# Minibinder mutants against a DUF86 protein

This site on a DUF86 domain-containing protein from Clostridia posed a mixed chemical problem: a helical surface rich in isoleucine, leucine and valine, bordered by charged side chains and loops. A binder had to cover the nonpolar surface without stranding polar groups away from water. All structures and effects on binding described here were computational predictions, not measurements.

Target sequence: MLEHQNKLSILKRVNFIYLEIEDLEQYKNSTFEEYRKDRFIRRNVERIIENIANAIIDILKIIIANSDVQVPDFYREMILKLSEFNIIDIALATSIAEVARLHNILAHQYLDIRWEYLKNFIDEK

Starting minibinder, 66 residues: SDFLAIRIFILIVAYRLYDETAQKIKDLEEAGDPELEEELEEAKEAFAEIEKQIPRFEKLKAKAQQ

In silico complex, binder last:
């Protein structure tokens, strides 16, 4: 059961994710060459996806901290834990866990590897 | 698939907030405690905002499925 302040915090983050998804739509047809050559495209795409990942993690932390479930140290384990307690199904949990992986990729990988992962999230297959 | 999952996630969260806020309003109205009137108004305000957002999130999900 969530307290009022926690509900407001979650709602704020959900609305933020909505807006970030809408902003990401403008890069739907972007290419690696555009991403590589235009630092503003690169900054915007990376910022939007990182913002979404952080907001999702923050929401999950609020939900888990207000349950009787111990909070895991690793983002992927945290997301999969939600599936174990029937908060979300395993397929959804797996898909969301890939978002946490992007956060680490943006910190450590070269541009072509970063673009491969970012483009996968931009495409609506 | 990845953005469909995120869109589904925000819907699931929004519906949970909807259900919890609706239950909070019900409990506060049944209690009828004048000292809790501000808390009741805050809950109604949050509920109205959640209700406004859910159709937008459903449209966002539907766009990903096309």
């Amino acid at each position: 059961m969530l307290e009022h302040q926690n509900k407001l915090s979650i709602l704020k983050r959900v609305n933020f994710i909505y807006l970030e998804i809408e902003d990401l739509e403008q890069y739907k047809n972007s290419t690696f060459e555009e991403y590589r050559k235009d630092r503003f495209i690169r900054r915007n795409v990376e910022r939007i996806i990182e913002n979404i990942a952080n907001a999702i993690i923050d929401i999950l932390k609020i939900i888990i901290a207000n349950s009787d479930v111990q909070v895991p140290d690793f983002y992927r384990e945290m997301i999969l834990k939600l599936s174990e307690f029937n908060i979300i199904d395993i397929a959804l949990a797996t898909s969301i866990a890939e978002v946490a992986r992007l956060h680490n990729i943006l910190a450590h990988q070269y541009l072509d590897i970063r673009w491969e992962y970012l483009k996968n999230f931009i495409d609506e297959k | 698939s990845d953005f469909l999952a995120i869109r589904i996630f925000i819907l699931i969260v929004a519906y949970r907030l909807y259900d919890e806020t609706a239950q909070k309003i019900k409990d506060l109205e049944e209690a009828g405690d004048p000292e809790l009137e501000e808390e009741l108004e805050e809950a109604k305000e949050a509920f109205a905002e959640i209700e406004k957002q859910i159709p937008r999130f459903e449209k966002l999900k539907a766009k990903a499925q096309q």

The binder's first helix ran along the site, with its second helix alongside. Each mutant was made from, and compared with, the best design so far, called the incumbent.

Mutant 1. In silico, L17->M lowered affinity. Methionine at this first-helix position touched the same target residues as leucine, K7, I10 and L11, but nearby binder E20 lost its hydrogen bond to the backbone of target L2. Branched, less flexible leucine may have held this region better.

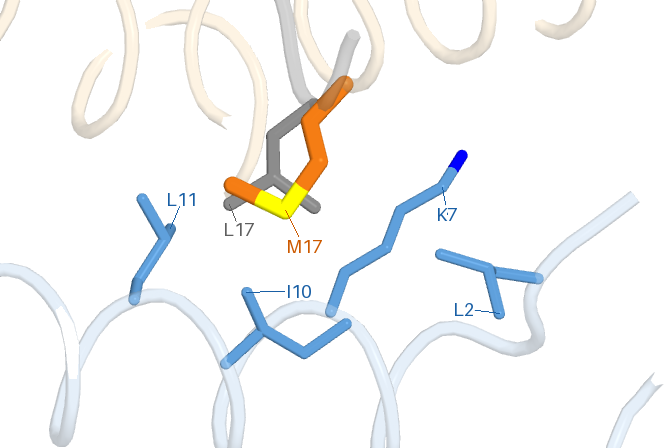
L17->M beside target L2, K7, I10 and L11, with the old side chain gray, the new one orange and target residues blue. Here and below, any dashes link polar atoms that lie close in one sampled model; the text follows the consensus of the predictions, so the two can differ.

Mutant 2. The model suggested that F9->M + E20->Y + A46->H left affinity far lower. Binder F9 had nestled among target I56, I59, L60 and I96, while binder A46, on the second helix, had made little contact. The mutant could not be placed reliably. Losing the aromatic ring or the glutamate's hydrogen bond might have been responsible.

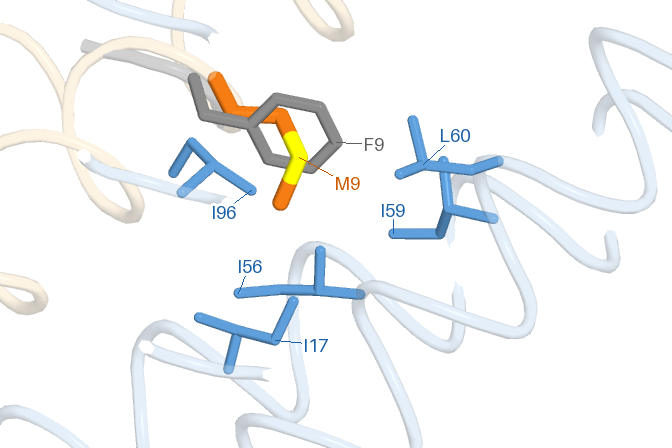
F9->M, laid onto the earlier design's pose, with target I17, I56, I59, L60 and I96.

Mutant 3. Following R7->Y, the binder was expected to bind far less tightly. The first-helix arginine had rested against target I21 and formed salt bridges with target E25 and E124. No trustworthy complex emerged, plausibly because neutral tyrosine left those acids without a partner.

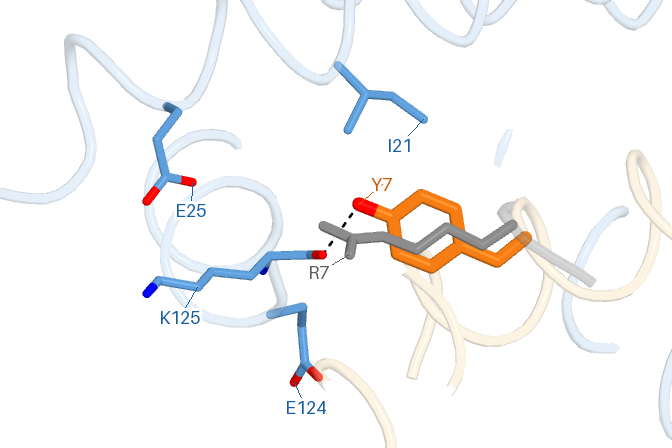
R7->Y near target I21, E25, E124 and K125.

Mutant 4. R7->N + I12->M + L60->I: a worse binder, by prediction. Asparagine lacked the charge and reach for arginine's salt bridges. Binder I12 had only grazed the target, while binder L60 had lain against target Y18 and I21. The new binding geometry was uncertain, and no single mutation could be blamed.

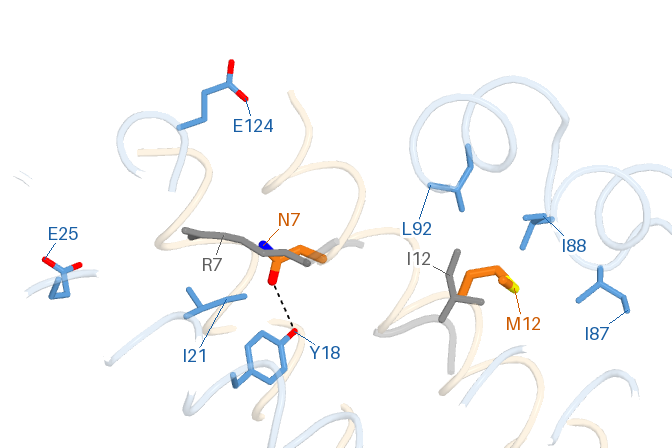
R7->N + I12->M with target I21, E25, I87, I88, L92 and E124.

Mutant 5. With F3->S, the binder was predicted to bind far better. Phenylalanine had contacted target L24, F121 and E124, whereas serine hardly reached the surface. However, neighbouring binder D2 gained a backbone-to-backbone hydrogen bond with target N120, so removing the ring perhaps let the start of the helix settle more comfortably. This mutant became the incumbent.

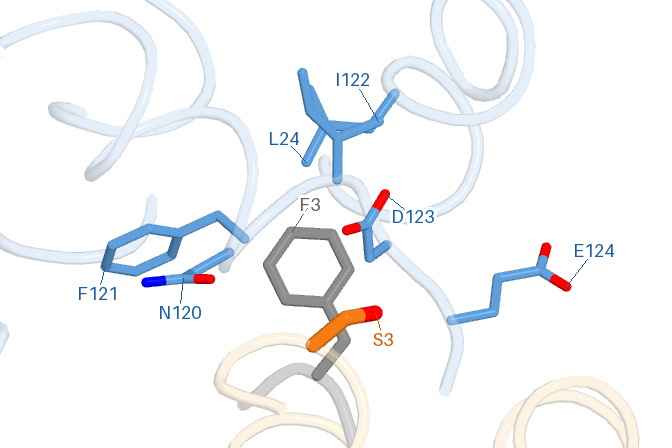
F3->S beside target L24, N120, F121 and E124.

Mutant 6. The computed effect of R7->Y, now alongside binder S3, was strongly negative. Arginine had still touched target I21 and paired with target E124, and the mutant again had no dependable placement. Serine apparently offered nothing to replace that salt bridge.

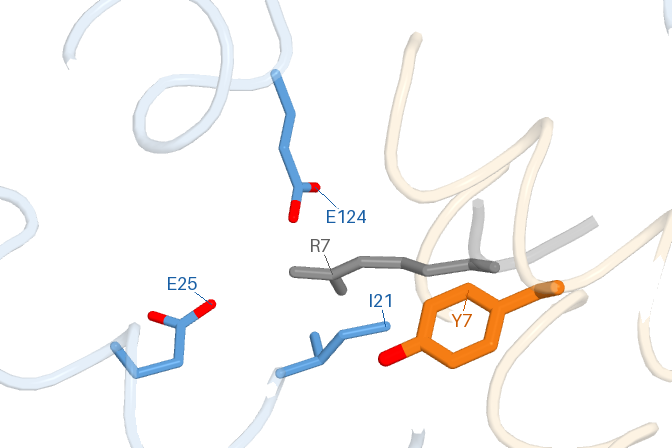
R7->Y near target I21, E25 and E124.

Mutant 7. In silico, V13->A sharply lowered affinity. Valine, midway along the first helix, had leaned on target V14, which alanine scarcely reached. Binder D2 also lost its hydrogen bond to target N120, suggesting that a small packing gap could unsettle distant contacts.

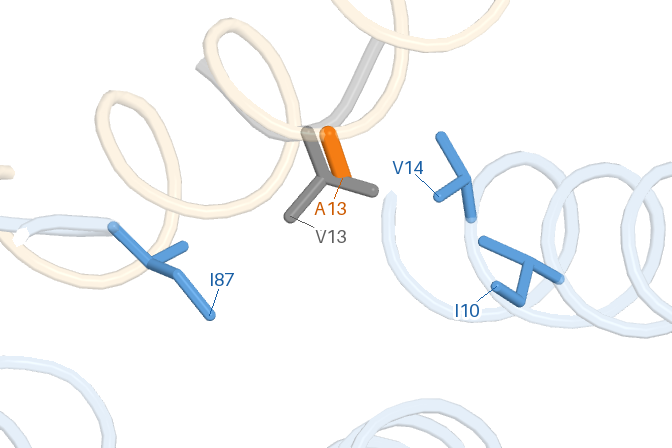
V13->A with target I10, V14 and I87.

Mutant 8. The model suggested that D2->M left affinity higher than before. Methionine kept the backbone hydrogen bond to target N120 and the contact with target F121, and also reached target S95 and E98. Extra packing probably helped, as might removing a negative charge near that glutamate. The mutation was carried forward with F3->S.

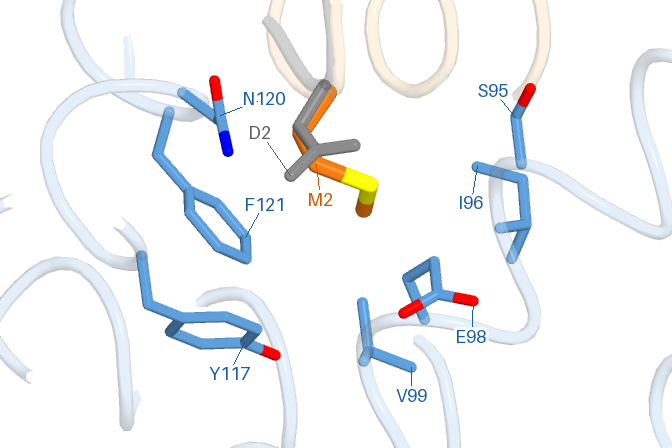
D2->M among target S95, E98, N120 and F121.

Mutant 9. Following L17->G, predicted binding was much weaker. Leucine's packing against target K7, I10 and L11 shrank to a glancing contact with the lysine. Glycine likely left this patch uncovered, and its flexibility may also have loosened the helix.

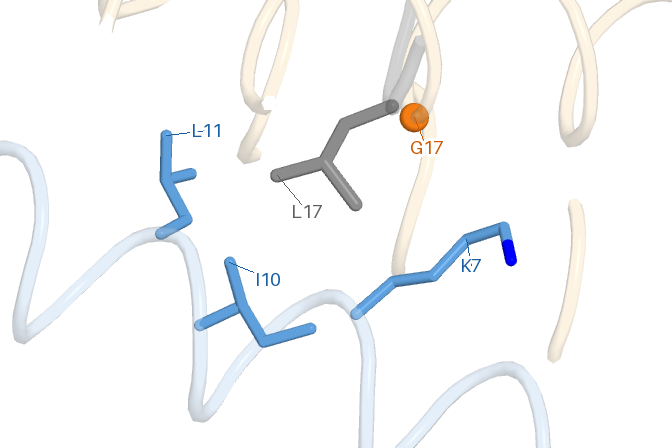
L17->G beside target K7, I10 and L11.

Mutant 10. V13->Y: a far worse binder in the model. Tyrosine reached target I10 and I63 but gave up target V14, and contacts at the binder's N-terminus rearranged. Together with the alanine result, this suggested a space suited to something about valine's size.

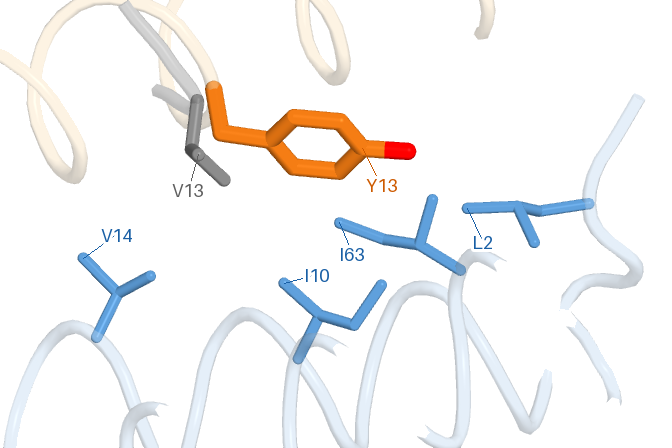
V13->Y among target L2, I10, V14 and I63.

Mutant 11. With F9->K + I12->F + A64->I, the binder was expected to bind much worse. Binder I12 had touched target I88, and second-helix A64 had touched target E124, but the new contacts could not be trusted. Putting lysine's charge into the nonpolar pocket around binder F9 was a plausible cause, though it was not tested alone.

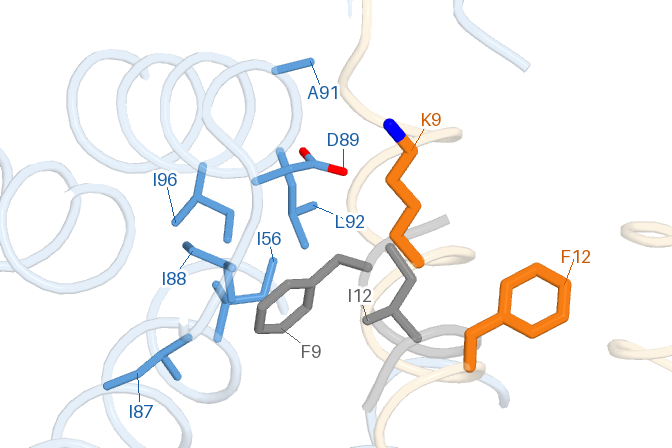
F9->K + I12->F with target I56, I87, I88, L92 and I96.

Mutant 12. The predicted effect of S3->K on binding was roughly neutral. Lysine formed a salt bridge with target E25 and hydrogen bonds to the backbone of target I122 and E124, but binder residues 2 and 3 lost their backbone bonds to target N120. Gains and losses seemed to cancel, and the incumbent stayed.

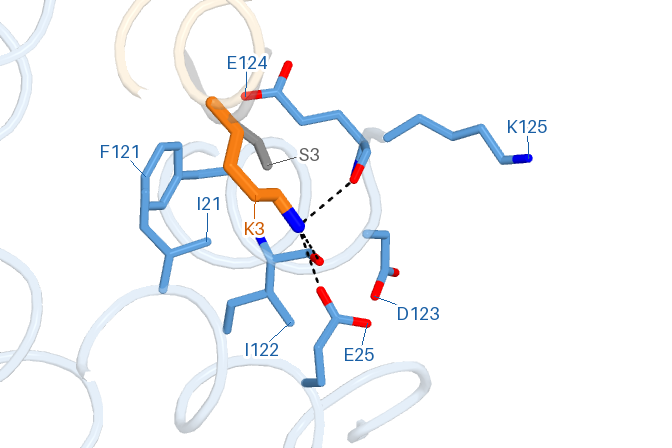
S3->K near target I21, E25, F121, I122 and E124.

Mutant 13. In silico, F9->H + R16->L + L17->F greatly reduced affinity. These first-helix mutations made the pocket-filling ring more polar, replaced an arginine lying against target I87, and enlarged the residue facing target K7, I10 and L11. Without a reliable complex, polarity and crowding remained only possible explanations.

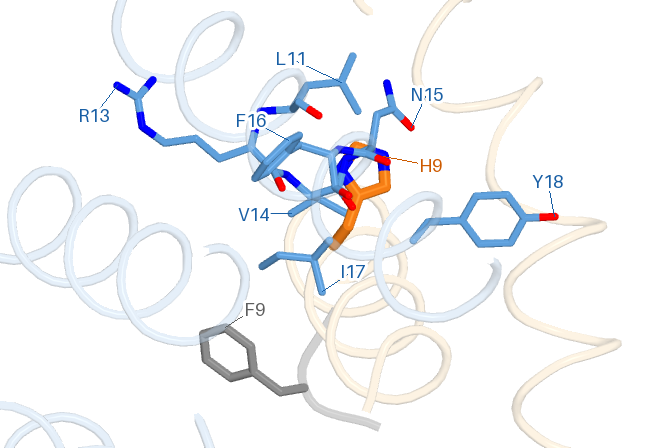
F9->H, laid onto the earlier design's pose, with target L11, V14, N15, I17 and Y18.

Mutant 14. The model suggested that S3->K + R7->Y + A14->L left affinity higher. Binder K3 hydrogen-bonded to the backbone of target F121, I122 and E124. Binder Y7 kept the contact with target I21 without a salt bridge, and binder L14 reached target V14, where alanine had made no steady contact. Lysine's charge and anchoring may have made arginine dispensable, which would explain why R7->Y had fared badly alone, but leucine's packing could also have compensated. All three mutations entered the incumbent together.

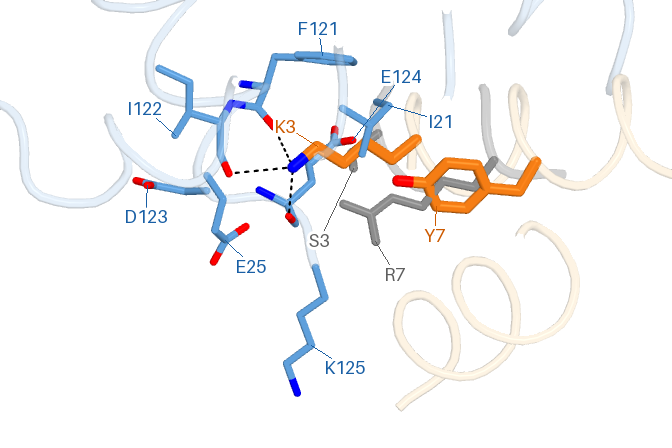
S3->K + R7->Y with target I21, E25, F121, I122 and E124.

Mutant 15. Following M2->W + K52->Q + K63->Q, the binder was modelled as binding less tightly. Tryptophan exchanged target V99 for target Y117, and binder S1 lost contact with target E124. The two second-helix lysines had only brushed the target. Either a poorer fit for the ring or the loss of positive charge could have mattered.

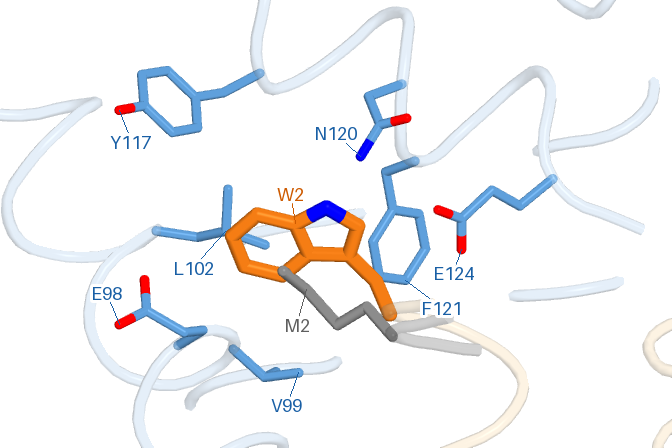
M2->W among target E98, V99, Y117, F121 and E124.

Mutant 16. L60->R: essentially no change in predicted binding. Arginine on the second helix kept leucine's contact with target Y18 and added a salt bridge to target E25. The ion pair perhaps only repaid the cost of displacing water and ordering a long side chain. The incumbent was retained.

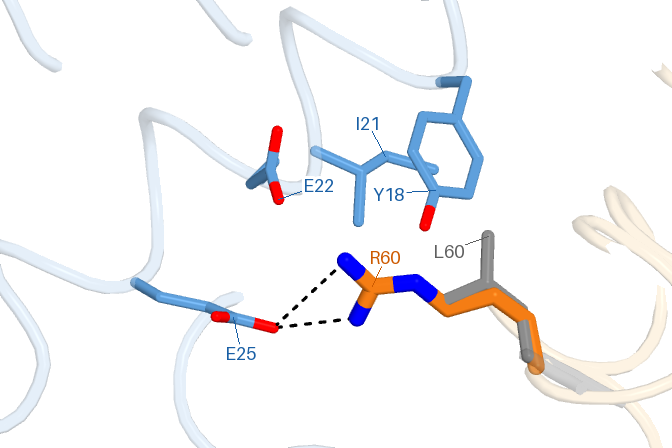
L60->R beside target Y18, I21, E22 and E25.

The best design overall was mutant 14, which carried D2->M + F3->K + R7->Y + A14->L relative to the start and was predicted to bind far better than that design.

Final sequence: SMKLAIYIFILIVLYRLYDETAQKIKDLEEAGDPELEEELEEAKEAFAEIEKQIPRFEKLKAKAQQ

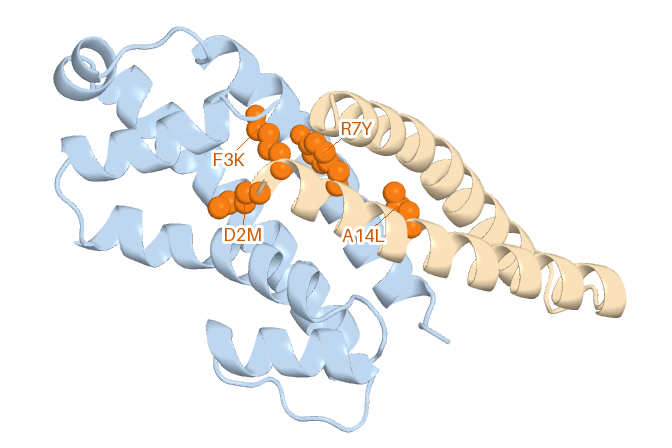
The whole final complex, with the target pale blue, the binder pale orange and side chains that differ from the start as orange spheres.

The predictions favored a closely fitted nonpolar face on the binder's first helix. It placed F9 in the pocket of target I56, I59, L60, L82 and I96, kept a compact valine at position 13, and set leucines at 14 and 17 against target V14 and target I10 and L11, respectively. On the second helix, binder F57 and L60 covered target Y18.

At the edges, the predictions favored flexible methionine at binder position 2 and a positive residue near the target's C-terminal loop: either arginine at 7, or lysine at 3 in the company of binder Y7 and L14. At the opposite end, binder E20 paired with target K7. The predictions disfavored phenylalanine at 3, alanine or tyrosine at 13, glycine or methionine at 17, and removing binder R7 without compensation. Every mutant replacing binder F9 also fared badly, although each carried other mutations.